An antibody Fv against a Microscilla helicase

The target is a helicase from Microscilla, possibly just one domain of it. Its site combines a loop near the N-terminus with nearby helical surfaces.

Target sequence: MQSGGAIPVGAAWKQSFEALKAFNEEHGHFRLSKKQPRQKGLSHWVDHQRACFKKGILSTVKINLLNSIGFVWNPPKIKKTN

Starting Fv: VH: EVQLVESGGGLVQPGGSLRLSCAASGFDLIFYAIHWVRQAPGKGLEWVGWIYLLWGTTDYADSVKGRFTISADTSKNTAYLQMNSLRAEDTAVYYCARENDGLDYWGQGTLVTVSS VL: DIQMTQSPSSLSASVGDRVTITCRASQDIIIYLAWYQQKPGKAPKLLIYSASHLQSGVPSRFSGSGSGTDFTLTISSLQPEDFATYYCQQSEDNHLTFGQGTKVEIK

All structures and binding effects here are computed, not measured. H: and L: mark the binder's heavy and light chains, each numbered sequentially; unprefixed residues belong to the target. Each variant is built on and compared with the incumbent, the best design so far.

1. L:Tyr32, in CDR-L1, touches Ile7 and hydrogen-bonds to its backbone. Is predicted binding tighter or looser after L:Y32N? Result: tighter, and the swap is kept. The asparagine meets Pro8 and bonds to the Val9 backbone, while H:Trp50 gains Ala11 and H:Asp101 trades Val9 and Gly10 for Ser59. A small amide may suit this loop's backbone and let the Fv settle differently.

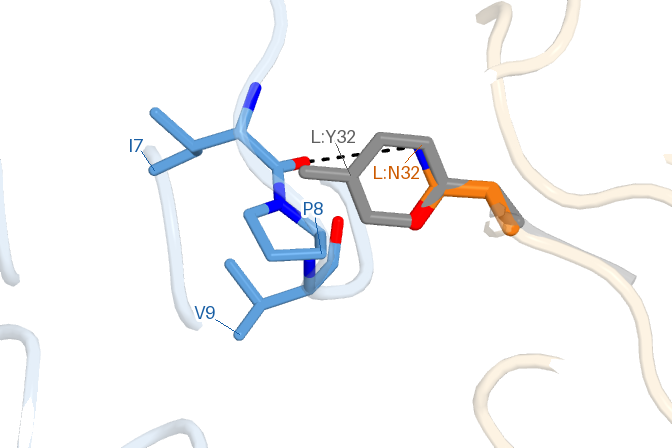
L:Y32N beside Ile7, Pro8 and Val9, the old binder overlaid on the new pose, with the old side chain gray, the new orange and target residues blue. Throughout, dashed lines are the polar contacts of just the one model drawn; a bond that most other predictions lack is treated as absent in the text.

2. L:Glu92, in CDR-L3, has no steady target contact. Should we expect L:E92Y to leave binding intact or change it? Result: change it, much for the better in the prediction, so this variant becomes the incumbent. The tyrosine rests against Ala6, and H:Tyr52 gains a hydrogen bond to Trp45. The ring probably covers nonpolar surface that a carboxylate could not use.

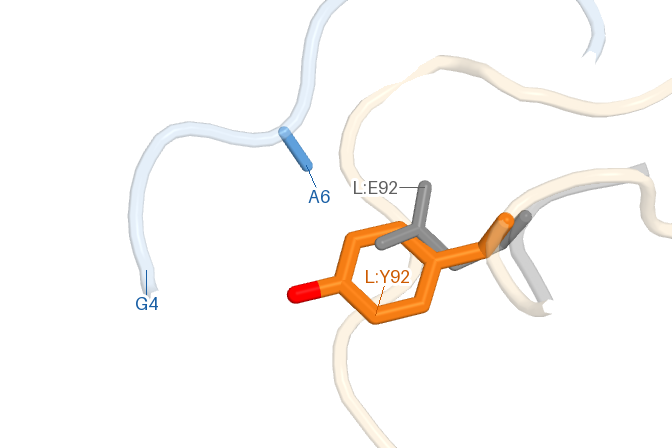
L:E92Y with Gly4 and Ala6.

3. H:Phe31, in CDR-H1, lies against His44, Trp45 and His48; L:Asn94, in CDR-L3, only grazes Ala11. Does H:F31S/L:N94Y favour or disfavour predicted binding? Result: strongly disfavours it. The complex cannot be modelled reliably. Serine may leave the aromatic patch uncovered, or tyrosine may crowd the interface.

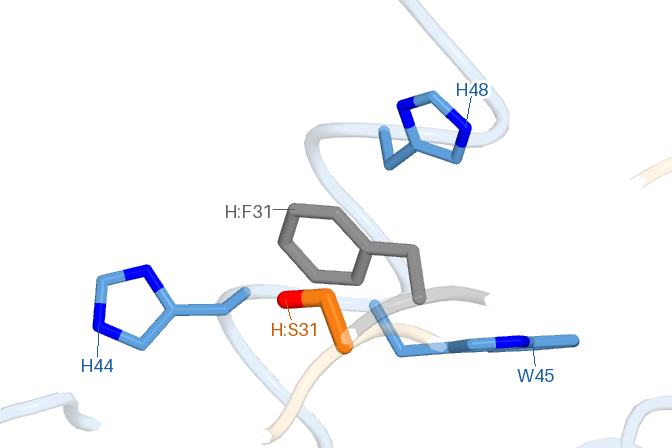
H:F31S with His44, Trp45 and His48.

4. H:Thr57, in CDR-H2, hydrogen-bonds to Gln15. Is the H:T57H variant predicted to bind more strongly or weakly than the incumbent? Result: more weakly. Histidine keeps the bond and adds contact with Gln15, so the contacts leave the decline unexplained.

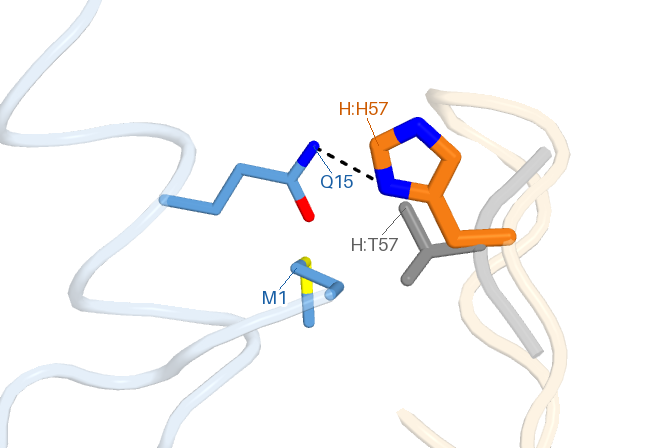
H:T57H with Met1 and Gln15.

5. H:Tyr52, in CDR-H2, touches Ala12, Gln15 and Ser16 and hydrogen-bonds to Ser16 and Trp45. Is modelled binding tighter or looser after H:Y52R? Result: far looser. No dependable pose emerges. A flexible, charged chain probably cannot replace a rigid ring that links two helices.

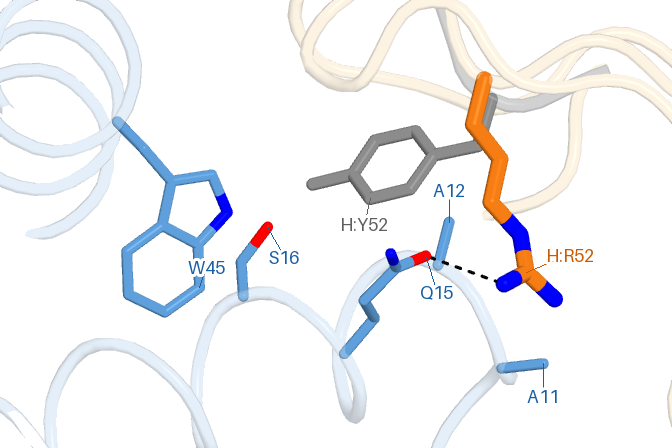
H:Y52R with Ala11, Ala12, Gln15, Ser16 and Trp45.

6. H:Phe31 covers His44, Trp45 and His48, while L:Ile30, in CDR-L1, touches Ala6. Should we expect H:F31L/L:I30Y to preserve binding or change it? Result: predicted binding improves, and both swaps are carried forward. Leucine keeps all three partners, tyrosine extends along Ala6, Ile7 and Pro8, and H:Asp28 gains a hydrogen bond to His44. Broader loop coverage may help, though neither swap can be credited alone.

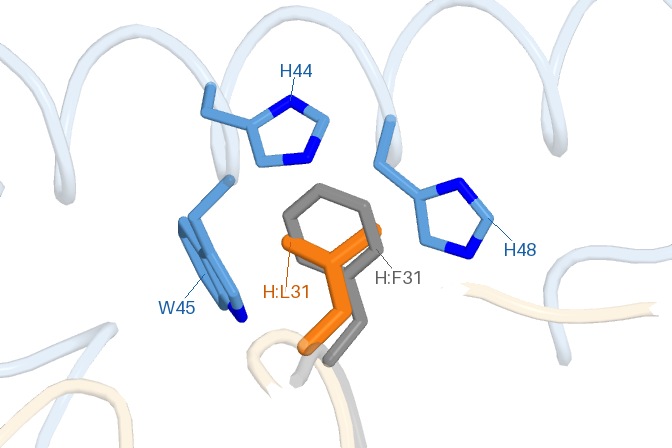
H:F31L with His44, Trp45 and His48.

7. H:Glu99, in CDR-H3, only brushes Gly10, Ala11, Ala12 and Trp13. Does H:E99Q favour or disfavour computed binding? Result: strongly disfavours it. Glutamine grazes just Gly10, and neighbours lose contacts with Ile7 and Lys62. Such faint direct contacts explain little; the negative charge may suit the backbone NH groups at the start of this helix.

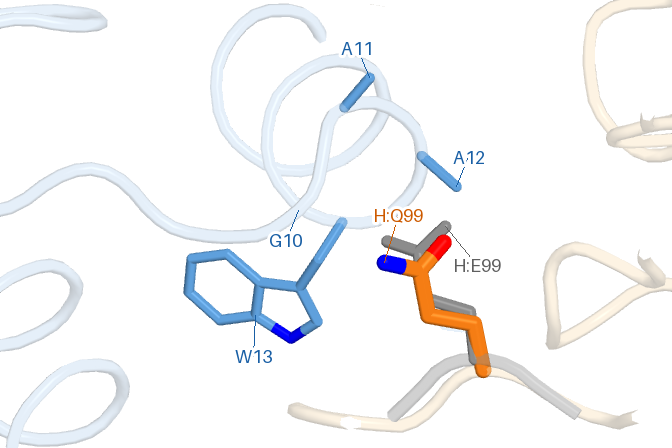
H:E99Q with Gly10, Ala11, Ala12 and Trp13.

8. H:Tyr52 touches Ala12 and Gln15 and bonds to Ser16 and Trp45. Is the H:Y52L variant a stronger or weaker predicted binder? Result: much weaker. Leucine retains only Ala12, and CDR-H1 loses contacts with His44 and Trp45. Hydrophobic bulk apparently cannot replace tyrosine's reach and hydroxyl.

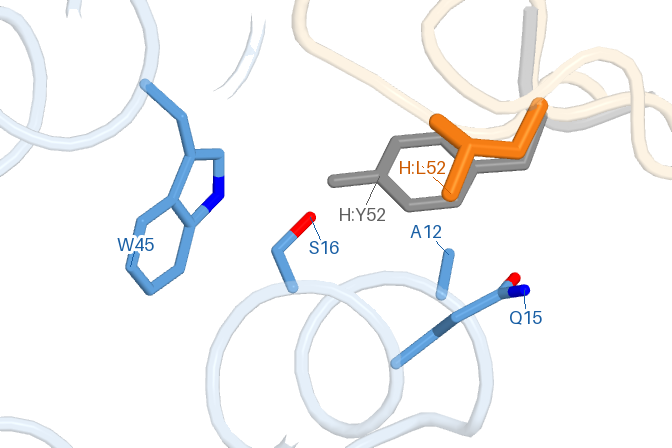
H:Y52L with Ala12, Gln15, Ser16 and Trp45.

9. H:Tyr32, in CDR-H1, leans on and hydrogen-bonds to His48; L:Ile31, in CDR-L1, sits against Pro8. Is predicted binding tighter or looser after H:Y32N/L:I31T? Result: far looser. Asparagine finds no steady partner and threonine merely skims Pro8, although H:Glu99 gains backbone bonds. Either smaller side chain could be responsible.

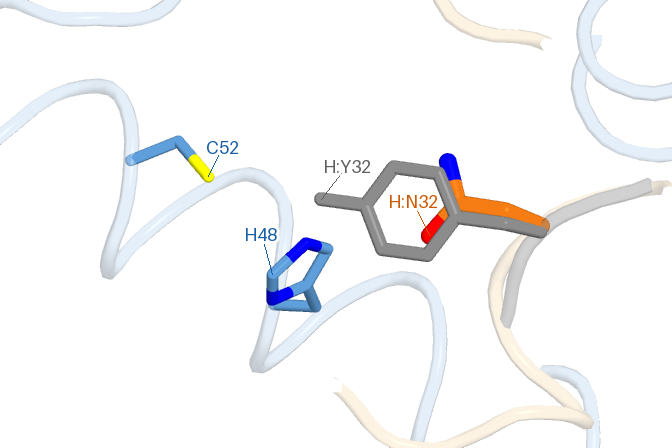
H:Y32N with His48 and Cys52.

10. L:Asn32 now bonds to the Ile7 backbone and touches Pro8; the framework residue L:Tyr49 meets Ser59. Should we expect L:N32I/L:Y49R to leave binding intact or change it? Result: change it, much for the worse in the prediction. Isoleucine keeps Pro8 but cannot form the side-chain hydrogen bond, arginine makes no lasting contact, and L:Ser50 loses its bond to the Pro8 backbone. Either swap may be the cause.

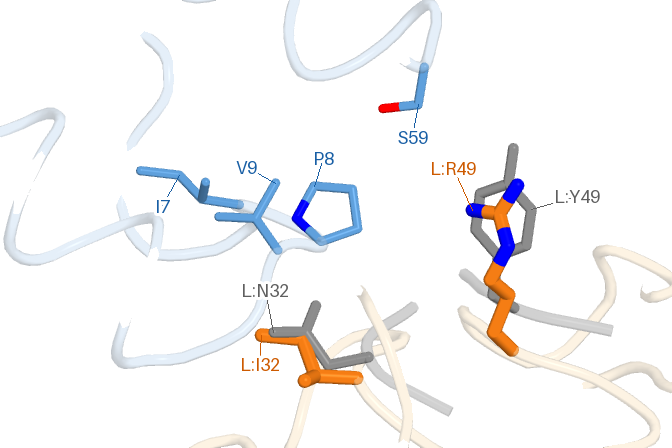
L:N32I/L:Y49R with Ile7, Pro8, Val9 and Ser59.

11. H:Tyr32 engages His48 through close contact and a hydrogen bond. Does H:Y32T favour or disfavour modelled binding? Result: strongly disfavours it. Threonine has no steady partner, and neighbours lose contacts with His44 and Trp45. Like asparagine, it is polar but probably too short to reach His48.

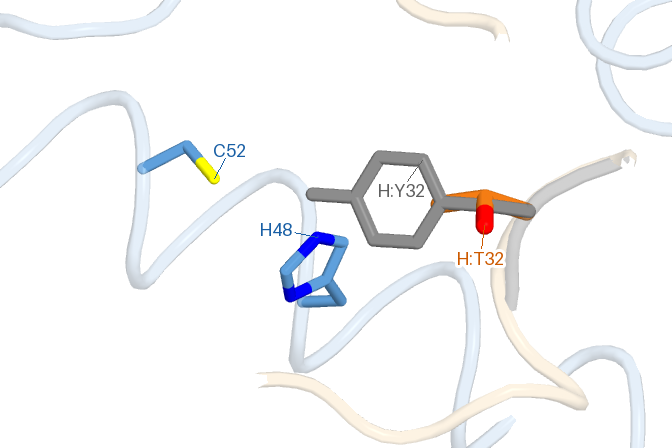
H:Y32T with His48 and Cys52.

12. H:Asp101, in CDR-H3, hydrogen-bonds to Ser59 and forms a salt bridge with Lys62. Is the H:D101G variant a stronger or weaker predicted binder? Result: much weaker. Glycine loses both partners, and contacts with Leu42, Ile7 and Pro8 fade elsewhere. The carboxylate likely anchors this loop, which glycine may also make more flexible.

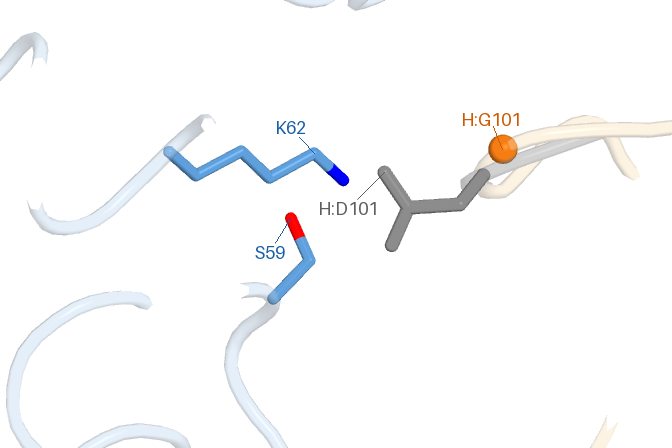
H:D101G with Ser59 and Lys62.

13. In CDR-H1, H:Asp28 hydrogen-bonds to His44, and H:Leu31 covers His44, Trp45 and His48. Is computed binding tighter or looser after H:D28L/H:L31V? Result: far looser. The new leucine only brushes His44, while valine keeps all three partners. The lost bond is a plausible cause, but valine's smaller size could also matter.

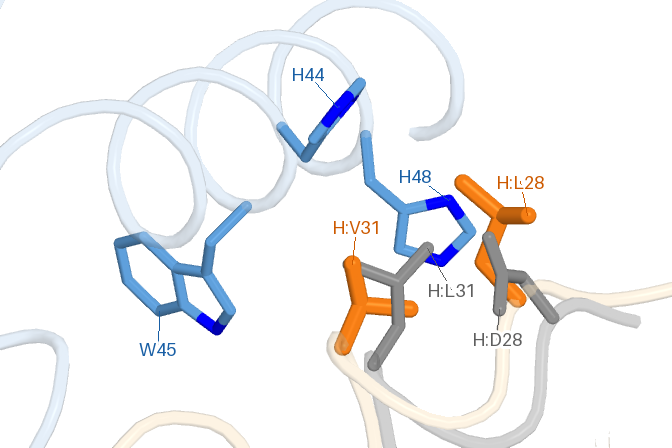
H:D28L/H:L31V with His44, Trp45 and His48.

14. H:Ile30, in CDR-H1, just grazes His44. Should we expect H:I30S to leave binding intact or change it? Result: predicted binding is about the same, and the incumbent stays. Serine makes no steady contact, suggesting that this position contributes little.

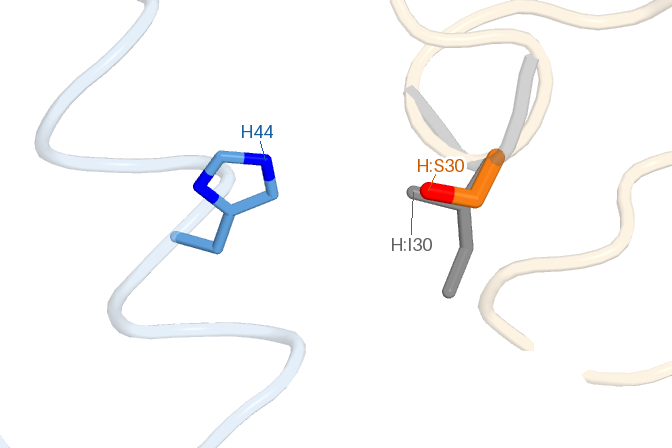
H:I30S with His44.

15. H:Tyr52 spans Ala12, Gln15, Ser16 and Trp45. Does H:Y52T favour or disfavour predicted binding? Result: strongly disfavours it. Threonine keeps Ala12 and bonds to Gln15, but loses Ser16 and Trp45. Together with arginine and leucine, this suggests that the site needs a hydroxyl held at the far end of a rigid ring.

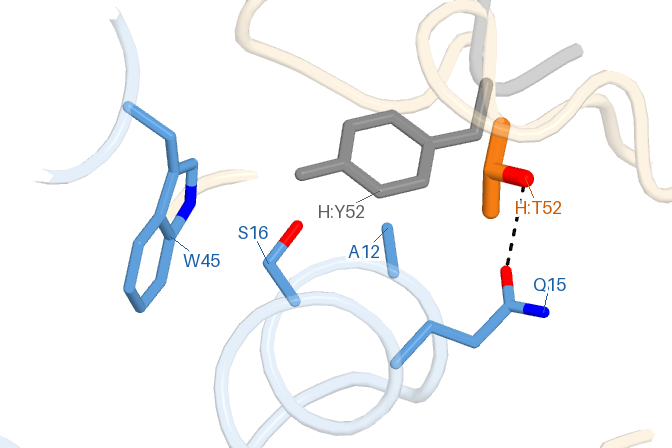
H:Y52T with Ala12, Gln15, Ser16 and Trp45.

16. H:Trp55, in CDR-H2, covers Gln15, Ser16, Ala19 and Leu42 and bonds to Ser16; L:Tyr30 lies along Ala6, Ile7 and Pro8. Is H:W55Y/L:I30's successor swap L:Y30Q, taken together, a stronger or weaker predicted binder? Result: weaker. The new tyrosine touches only Gln15 and Ser16, without the hydrogen bond, and glutamine just skims Gly4, Gly5 and Ala6. Lost nonpolar coverage at either site may account for it.

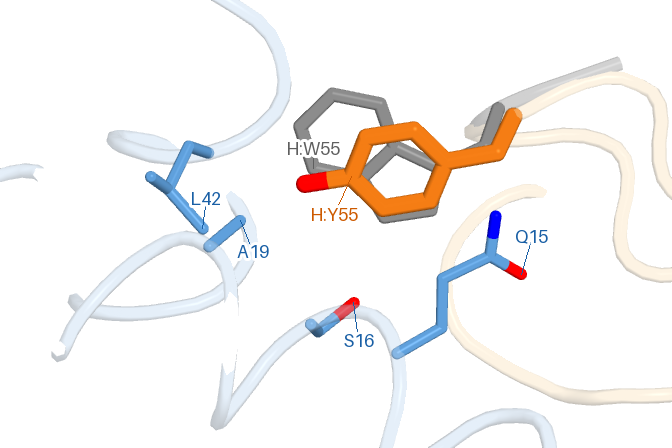
H:W55Y with Gln15, Ser16, Ala19 and Leu42.

The best design is variant 6, carrying H:F31L/L:I30Y/L:Y32N/L:E92Y. It is predicted to bind far better than the start, with a confidently modelled interface.

Final Fv: VH: EVQLVESGGGLVQPGGSLRLSCAASGFDLILYAIHWVRQAPGKGLEWVGWIYLLWGTTDYADSVKGRFTISADTSKNTAYLQMNSLRAEDTAVYYCARENDGLDYWGQGTLVTVSS VL: DIQMTQSPSSLSASVGDRVTITCRASQDIYINLAWYQQKPGKAPKLLIYSASHLQSGVPSRFSGSGSGTDFTLTISSLQPEDFATYYCQQSYDNHLTFGQGTKVEIK

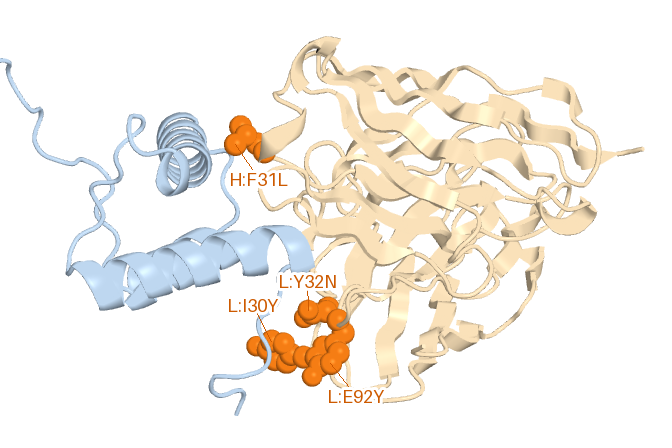
The final complex, target pale blue and binder pale orange, with side chains that differ from the start as orange spheres.

For this target, the predictions most clearly favour H:Tyr52 bridging Ser16 and Trp45, H:Tyr32 reaching His48, H:Asp101 pairing with Ser59 and Lys62, and H:Glu99 beside Gly10 through Trp13. Along the N-terminal loop they favour a small amide at L:32 and tyrosine at L:92, although the latter's Ala6 contact is not steady in the final model.

Paired swaps more tentatively support a hydrophobic H:31 over His44, Trp45 and His48, H:Asp28 beside His44, H:Trp55 reaching Ala19 and Leu42, L:Tyr30 and L:Ile31 against Pro8, and L:Tyr49 at Ser59. H:30 tolerates serine. The predictions argue against shortening the heavy-chain tyrosines at 32 and 52, putting arginine at H:52 or histidine at H:57, and removing either of those CDR-H3 acids.